User: The target is a glutaredoxin from a Deltaproteobacteria bacterium: MARVTMYTTTVCPFCMQAKRLLRERGISYEEINVETDASLRDEMISRAAGRRTVPQIFIDDAHVGGYVELRALADRGGLAHLP
The starting antibody Fv is: VH: EVQLVQSGAEVKKPGASVKVSCKASGYNINDYLIYWVRQAPGQGLEWIGEIIPSFGYINFNEKFKSRATLTVDTSTSTAYLELSSLRSEDTAVYYCARGSYFKYWGQGTLVTVSS VL: DIQMTQSPSSLSASVGDRVTITCKASQNILKYLAWFQQKPGKAPKGLIYSASTLQSGVPSRFSGSGSGTDFTLTISSLQPEDFATYYCQQYLRAPLTFGQGTKVEIK

This is the structural model for those sequences.
């Protein structure tokens, strides 16, 4: 199973950038589209400590944040070991 | 060889501003995140903030958000930390460091704030 | 914010001793933990990243372990040049936070 989970909506520029960042590095991820599912949106908000925006990105159960936070983690070298 | 070389020591009065420079060589400064850390005399390390030069993203420790500015001048390969409204508790050695596992650090810049 | 707590705050040990320093995170940080050594008057020096990966040029007597919230730095046989203060730091998420440091003094 993918270690990275990303909550998204269908039209979401930062979601597209996050996916591109992961794909360019060969990192698999699971996408959970919350656009029409209130229970998935509530799940995202709960896991993201109240954040309501997309994307919300997790590695295993650890919260990374959105695209900007993922990009910062990448720049710190934190994505080099992910499958 | 990658190097980060910082500007010299500064003595400031309370209420003034300071701008510390960090010149990068041996790589393209746009390619890596730069972060800033300070250390008051006899104290531990405190993260101030970070900048992703190619994206323009800046993130601060909340403690410094209202007083700190991070910039990068790519034409001179130099990062800057500016801290305003200085207080005596801002007396510290200020370090820049490059991302990618934090291998490369500047030598530090002592800023002394005294009346 | 993710808090990092080191223990002990200081210790005294003899050359050749095995030294263990612990670092606890307030939240799961997976393996996004770095260890630094700092000697008086010098910039911090990276020892370990990803909890257990040695930086190049770091002697093999240093090792790191742990994941999640509990992490350990071990010096298997303390040398005179290891007299320093050691810091852990999480780098999963900003604000990046350091432990308060552990000063290692040689008897």
């Amino acid at each position: 199973m993918a270690r990275v989970t990303m909550y998204t909506t269908t039209v979401c520029p930062f979601c597209m950038q996050a996916k591109r960042l992961l794909r360019e590095r060969g990192i698999s991820y699971e996408e959970i589209n919350v656009e029409t599912d209130a229970s998935l949106r509530d799940e995202m908000i709960s896991r993201a400590a109240g954040r309501r925006t997309v994307p919300q990105i997790f590695i295993d159960d650890a919260h990374v944040g959105g695209y900007v936070e993922l990009r910062a983690l990448a720049d710190r070298g934190g994505l080099a070991h992910l499958p | 060889e990658v190097q980060l070389v910082q500007s010299g020591a500064e003595v400031k009065k309370p209420g003034a501003s300071v701008k510390v420079s960090c010149k990068a060589s041996g790589y393209n400064i746009n390619d890596y995140l730069i972060y800033w850390v300070r250390q008051a005399p006899g104290q531990g390390l405190e993260w101030i903030g970070e900048i992703i030069p190619s994206f323009g993203y800046i993130n601060f420790n909340e403690k410094f958000k209202s007083r700190a500015t991070l910039t990068v001048d790519t034409s001179t390969s130099t990062a800057y930390l500016e801290l305003s409204s200085l207080r005596s508790e801002d007396t510290a050695v200020y370090y820049c460091a490059r991302g990618s596992y934090f291998k490369y650090w500047g030598q530090g810049t002592l800023v002394t704030v005294s009346s | 914010d993710i808090q990092m707590t080191q223990s002990p705050s200081s210790l005294s040990a003899s050359v050749g001793d095995r030294v263990t320093i612990t670092c606890k995170a307030s939240q799961n940080i997976l393996k996004y933990l770095a260890w630094f050594q700092q000697k008086p008057g010098k910039a911090p020096k990276g020892l370990i990243y990803s909890a257990s990966t040695l930086q190049s040029g770091v002697p093999s007597r240093f090792s790191g372990s742990g994941s999640g919230t509990d992490f350990t730095l071990t010096i298997s046989s303390l040398q005179p040049e290891d007299f320093a203060t050691y810091y852990c730091q999480q780098y999963l998420r900003a604000p990046l936070t350091f432990g308060q440091g552990t000063k290692v003094e040689i008897k």
Where do they meet?

Expert: Mainly along the target's helix from Tyr67 to Arg76. Numbering each chain sequentially, VH Glu50 forms a salt bridge with target Arg76, which VH Phe102, VL Tyr91 and VL Leu96 surround. CDR-H2 covers target Tyr67, Val68, Arg71 and Ala72, while CDR-L1 reaches target Ile59 and Leu73. All structures and outcomes here are computed, not measured, with each effect coming from a comparison of predicted interfaces.

User: Taking the start as the incumbent, what does VH Phe55→Glu + VH Gly99→Glu + VL Leu30→Ile do?

Expert: Predicted affinity decreases. The glutamates form salt bridges with target Arg71 and Arg76, and VL Ile30 keeps leucine's contacts. But the ring's packing against target Tyr67 goes, as do two CDR-H3 backbone hydrogen bonds, perhaps outweighing the new charge pairs.

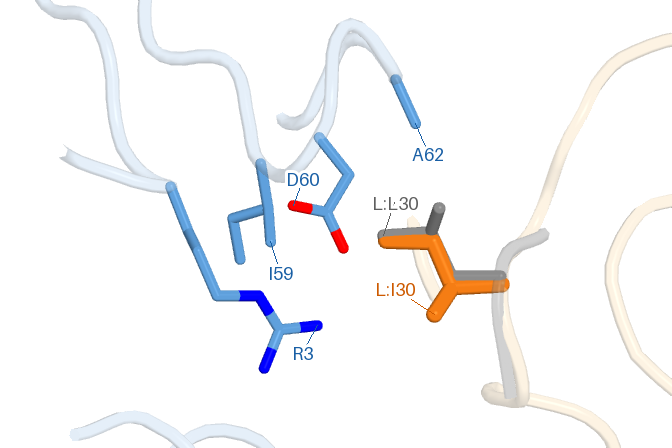
VL Leu30→Ile near target Ile59 and Ala62, with the old side chain gray, the new orange and target residues blue. Only one of the repeated predictions is pictured each time, with dashes for its possible hydrogen bonds; the text goes by what most predictions agree on, which may be fewer bonds.

User: And VH Ser100→His + VL Leu30→Lys + VL Tyr91→Asp?

Expert: This mutant is far inferior by the score. It cannot be placed reliably, so its contacts are unknown. Charges replace two residues that lay against the target, VL Leu30 on Ile59 and VL Tyr91 on Arg76, which may be costly.

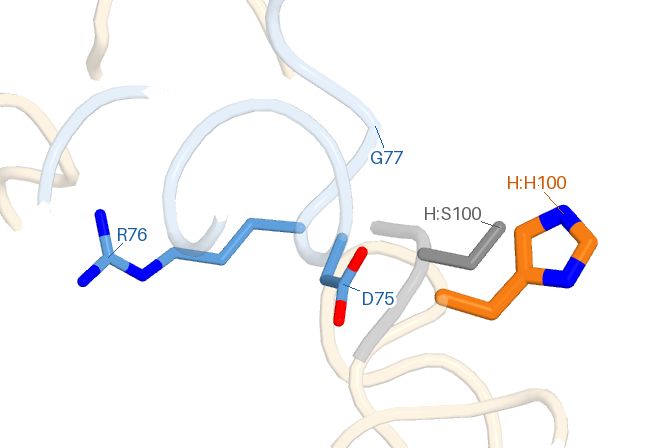
VH Ser100→His laid onto the incumbent's pose, near target Asp75 and Arg76.

User: What about VH Gly99→Glu + VL Thr53→Asn?

Expert: Predicted affinity decreases sharply, and no dependable pose emerges. VH Gly99 only grazed target Asp75, and VL Thr53 had no stable contact, so the old contacts explain little.

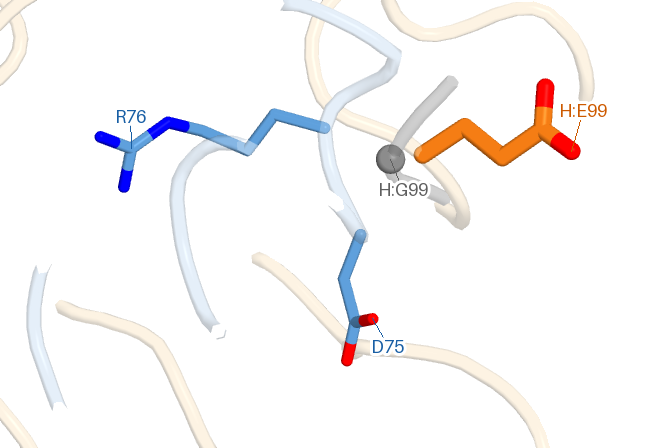
VH Gly99→Glu with target Asp75 and Arg76.

User: How does VL Tyr32→Glu + VL Leu96→Gln fare?

Expert: It is predicted to bind much more weakly, with its placement uncertain. VL Tyr32 covered target Ile59, Leu73 and Gly78, and VL Leu96 flanked target Arg76. Polar replacements probably suit these packing roles poorly.

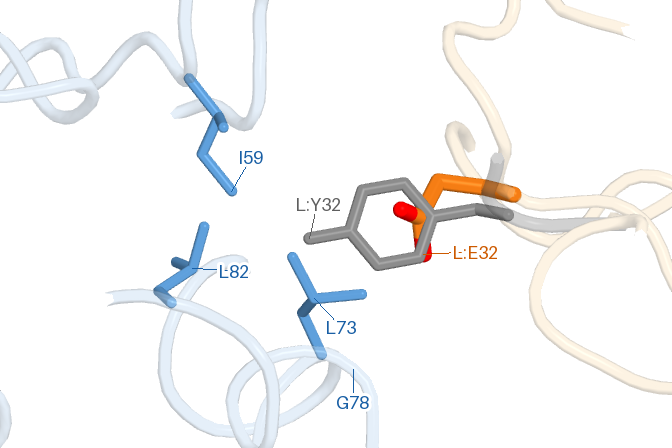
VL Tyr32→Glu laid onto the incumbent's pose, near target Ile59, Leu73 and Gly78.

User: VH Tyr32→Lys + VL Thr53→Asn?

Expert: The pair is expected to reduce affinity greatly. Neither original residue had a lasting contact, and the lysine merely brushes target Asp75. The cost may be indirect, since hydrogen bonds from VH Ser54 to target Arg71 and VH Ser100 to target Asp75 disappear.

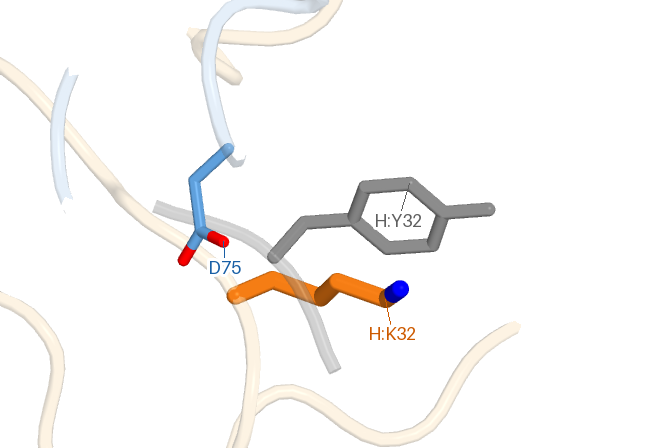
VH Tyr32→Lys beside target Asp75.

User: What happens with VH Phe55→Tyr + VH Ser100→Ile + VH Phe102→Lys?

Expert: By the score it is far inferior, and its pose is unresolved. Lysine replaces a ring that rested on target Arg76, so like charges might clash, but the swaps cannot be separated.

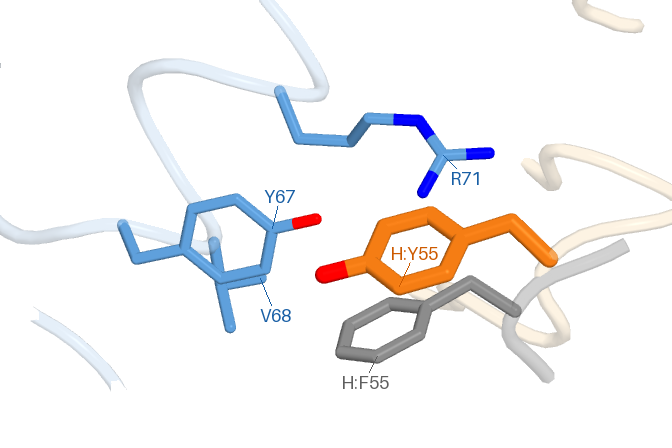
VH Phe55→Tyr laid onto the incumbent's pose, near target Tyr67, Val68 and Arg71.

User: And VL Lys31→Asn + VL Tyr32→Phe + VL Tyr49→Gln?

Expert: Predicted affinity increases, and this becomes the incumbent. Where lysine had no regular partner, VL Asn31 hydrogen-bonds to the backbone of target His81 and touches Pro83. VL Phe32 gives up the hydroxyl's bond to target Gly78 but keeps its packing and adds Leu82. VL Gln49 skims target His81, which VL Ser50 now contacts. Together they seem to recruit the target's C-terminal tail.

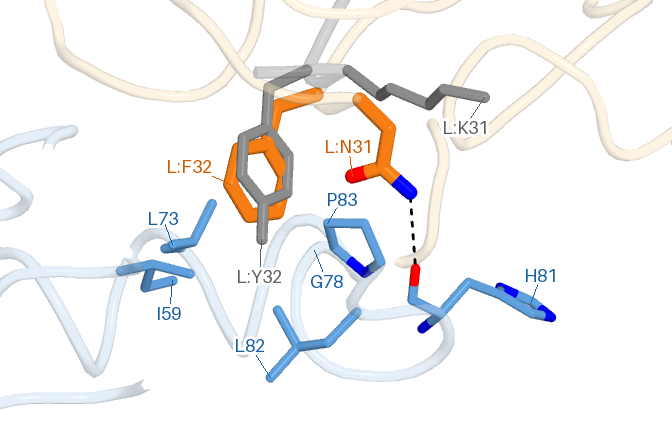
VL Tyr32→Phe and VL Lys31→Asn with target Ile59, Leu73, His81, Leu82 and Pro83.

User: What of VH Ile52→Glu + VL Asn31→His?

Expert: Much weaker binding is predicted. VH Glu52 trades packing on target Arg71 and Ala72 for a salt bridge to Arg71, but sits near the like charge of Asp75. VL His31 loses asparagine's hold on the tail. Either could hurt.

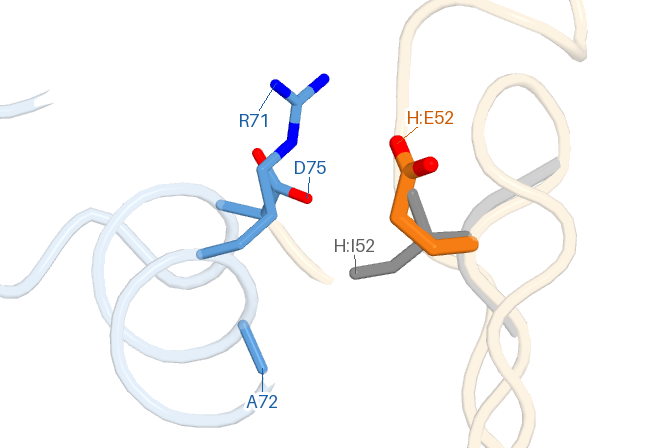
VH Ile52→Glu among target Arg71, Ala72 and Asp75.

User: VH Tyr101→Met + VL Tyr91→Phe?

Expert: This mutant is predicted to bind more tightly and takes over as the incumbent. VL Phe91 retains its contacts with target Arg76 and adds Leu73 and Gly78. VH Met101 loses tyrosine's hydrogen bonds to target Arg76 and Gly77, so the improved nonpolar packing plausibly compensates, though neither swap is tested alone.

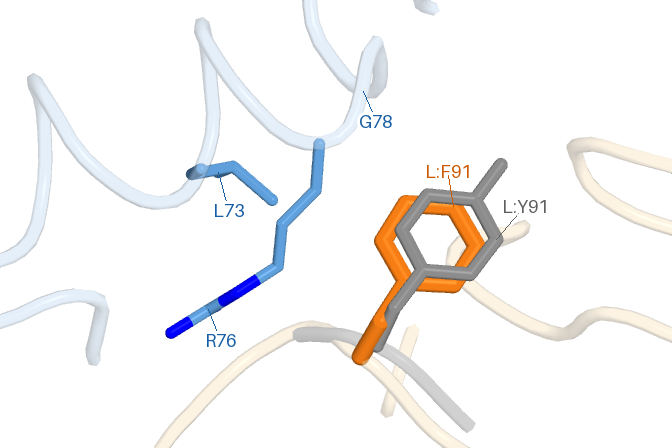
VL Tyr91→Phe with target Leu73, Arg76 and Gly78.

User: How about VH Ile52→Arg + VL Leu96→Ser?

Expert: Predicted affinity drops steeply, and the complex has no trustworthy arrangement. Arginine would bring positive charge toward target Arg71, while serine would remove nonpolar cover from target Arg76.

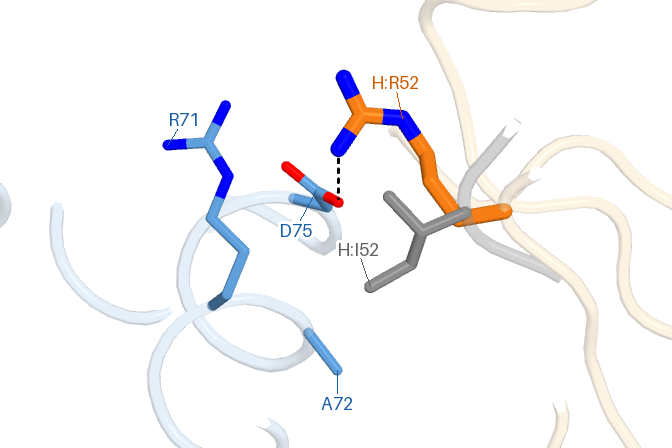
VH Ile52→Arg with target Arg71, Ala72 and Asp75.

User: And VH Tyr57→Trp + VH Phe102→Leu?

Expert: It scores as far inferior. Tryptophan extends tyrosine's contact with target Val68 to Phe14 and Tyr67, but VH Leu102 no longer holds target Arg76. Extra surface at the edge apparently cannot rescue the pair.

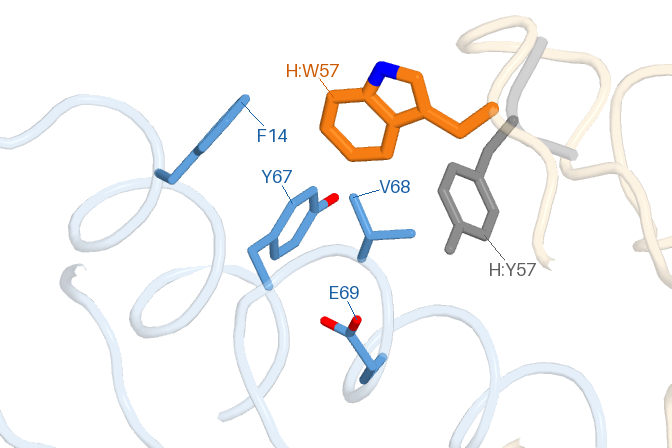
VH Tyr57→Trp with target Phe14, Tyr67 and Val68.

User: What does VH Ser100→Thr + VH Phe102→Leu give?

Expert: It is expected to reduce affinity. VH Thr100 touches target Arg76 but lacks serine's backbone hydrogen bond to Asp75. VH Leu102 again misses target Arg76, suggesting that the ring's reach matters.

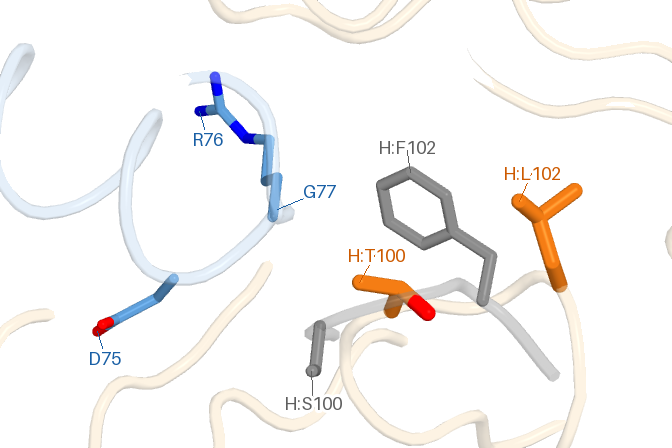
VH Ser100→Thr and VH Phe102→Leu near target Asp75, Arg76 and Gly77.

User: VH Glu50→Tyr + VL Thr53→Ser?

Expert: Predicted affinity decreases greatly. VH Tyr50 reaches target Val68 and Ala72, but the salt bridge to Arg76 is gone, the pose shifts, and VH Ser54 releases target Arg71. VL Ser53 loses only a faint touch on target His81, making the salt bridge the likelier cause.

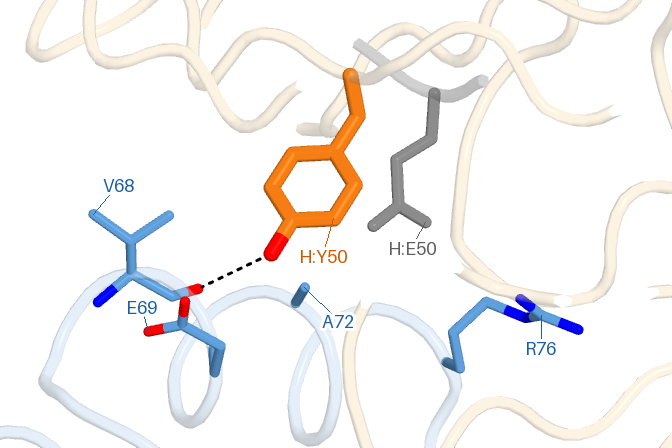
VH Glu50→Tyr with target Val68, Ala72 and Arg76.

User: What about VH Tyr57→Ser + VL Arg93→Asp?

Expert: The mutant is predicted to bind far more weakly. Serine abandons tyrosine's packing on target Val68. Aspartate gives up arginine's hydrogen bond to the backbone of target His63 and scarcely reaches Arg76. Both side chains are probably too short.

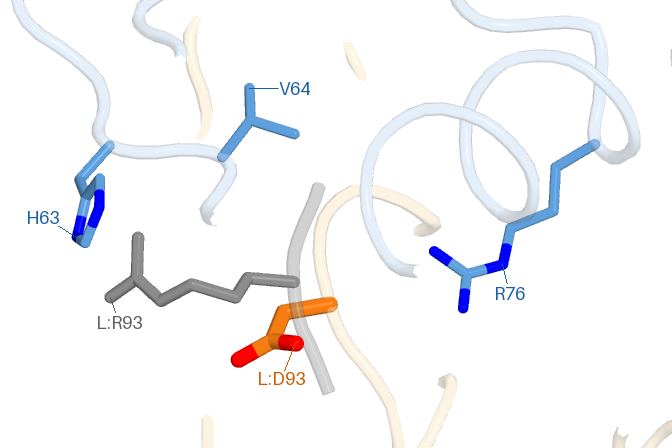
VL Arg93→Asp with target His63, Val64 and Arg76.

User: And VH Leu33→Arg + VH Gly99→Tyr?

Expert: The score rates it far inferior, with no credible pose. Both positions lay by target Asp75, and VH Leu33 also met target Ala72. Larger side chains may crowd the helix.

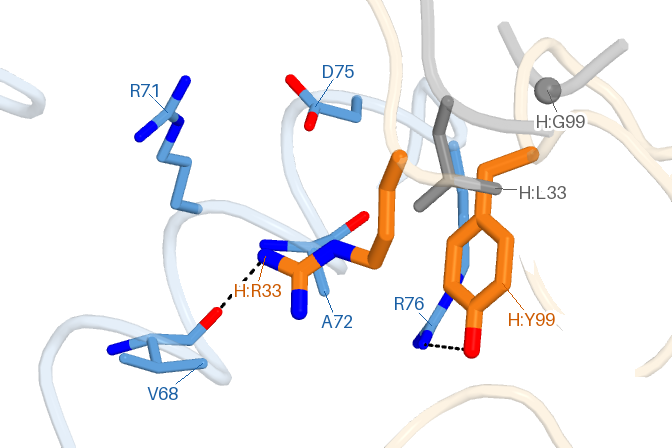
VH Leu33→Arg and VH Gly99→Tyr near target Arg71, Ala72, Asp75 and Arg76.

User: How does VL Leu30→Ile + VL Thr53→Asn do?

Expert: It is expected to enhance affinity and replaces the incumbent. VL Ile30 keeps target Ile59 and Ala62 and adds Asp60 and Pro83, while VL Asn53 settles against target His81, which threonine hardly touched. Both swaps appeared in inferior mutants, so those losses may reflect their companions, or these swaps may help only once the tail is engaged.

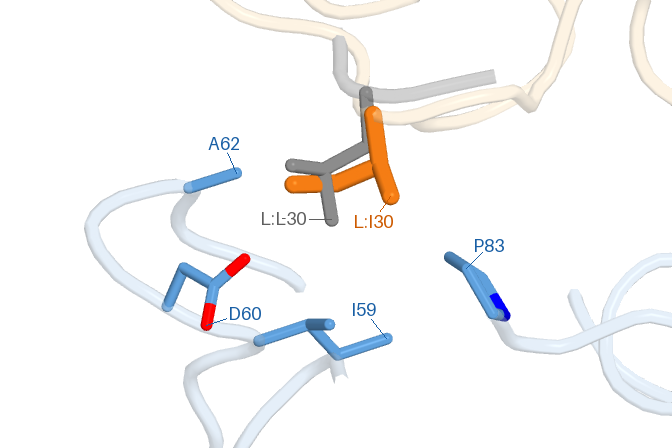
VL Leu30→Ile with target Ile59, Asp60, Ala62 and Pro83.

User: Which design is best overall?

Expert: That last mutant, which has a confidently modelled interface and is far superior to the start by the score: VH: EVQLVQSGAEVKKPGASVKVSCKASGYNINDYLIYWVRQAPGQGLEWIGEIIPSFGYINFNEKFKSRATLTVDTSTSTAYLELSSLRSEDTAVYYCARGSMFKYWGQGTLVTVSS VL: DIQMTQSPSSLSASVGDRVTITCKASQNIINFLAWFQQKPGKAPKGLIQSASNLQSGVPSRFSGSGSGTDFTLTISSLQPEDFATYYCQQFLRAPLTFGQGTKVEIK
It carries VH Tyr101→Met + VL Leu30→Ile + VL Lys31→Asn + VL Tyr32→Phe + VL Tyr49→Gln + VL Thr53→Asn + VL Tyr91→Phe.

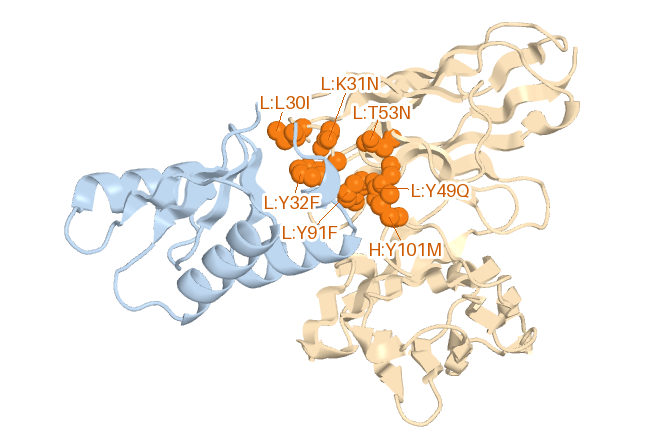
The final complex, target pale blue and binder pale orange, with side chains that differ from the start as orange spheres.

User: So what does this target want from a binder?

Expert: The predictions favor enclosing target Arg76 with an acid at VH 50, phenyl rings at VH 102 and VL 91, and leucine at VL 96. Along the helix, they favor keeping nonpolar VH Leu33 and Ile52, aromatic VH Phe55 and Tyr57, and the hydrogen bonds of VH Ser54 and Ser100.

For the patch around target Ile59 and Leu73, they favor isoleucine at VL 30 and phenylalanine at VL 32. Asparagines at VL 31 and 53 suit target His81, and VL Arg93 has the length to reach target His63.

They disfavor replacing packing residues with charges, even when a salt bridge forms, enlarging VH Gly99, or stripping contacts from target Arg76. Because swaps always come in combination, each single-position preference remains an inference.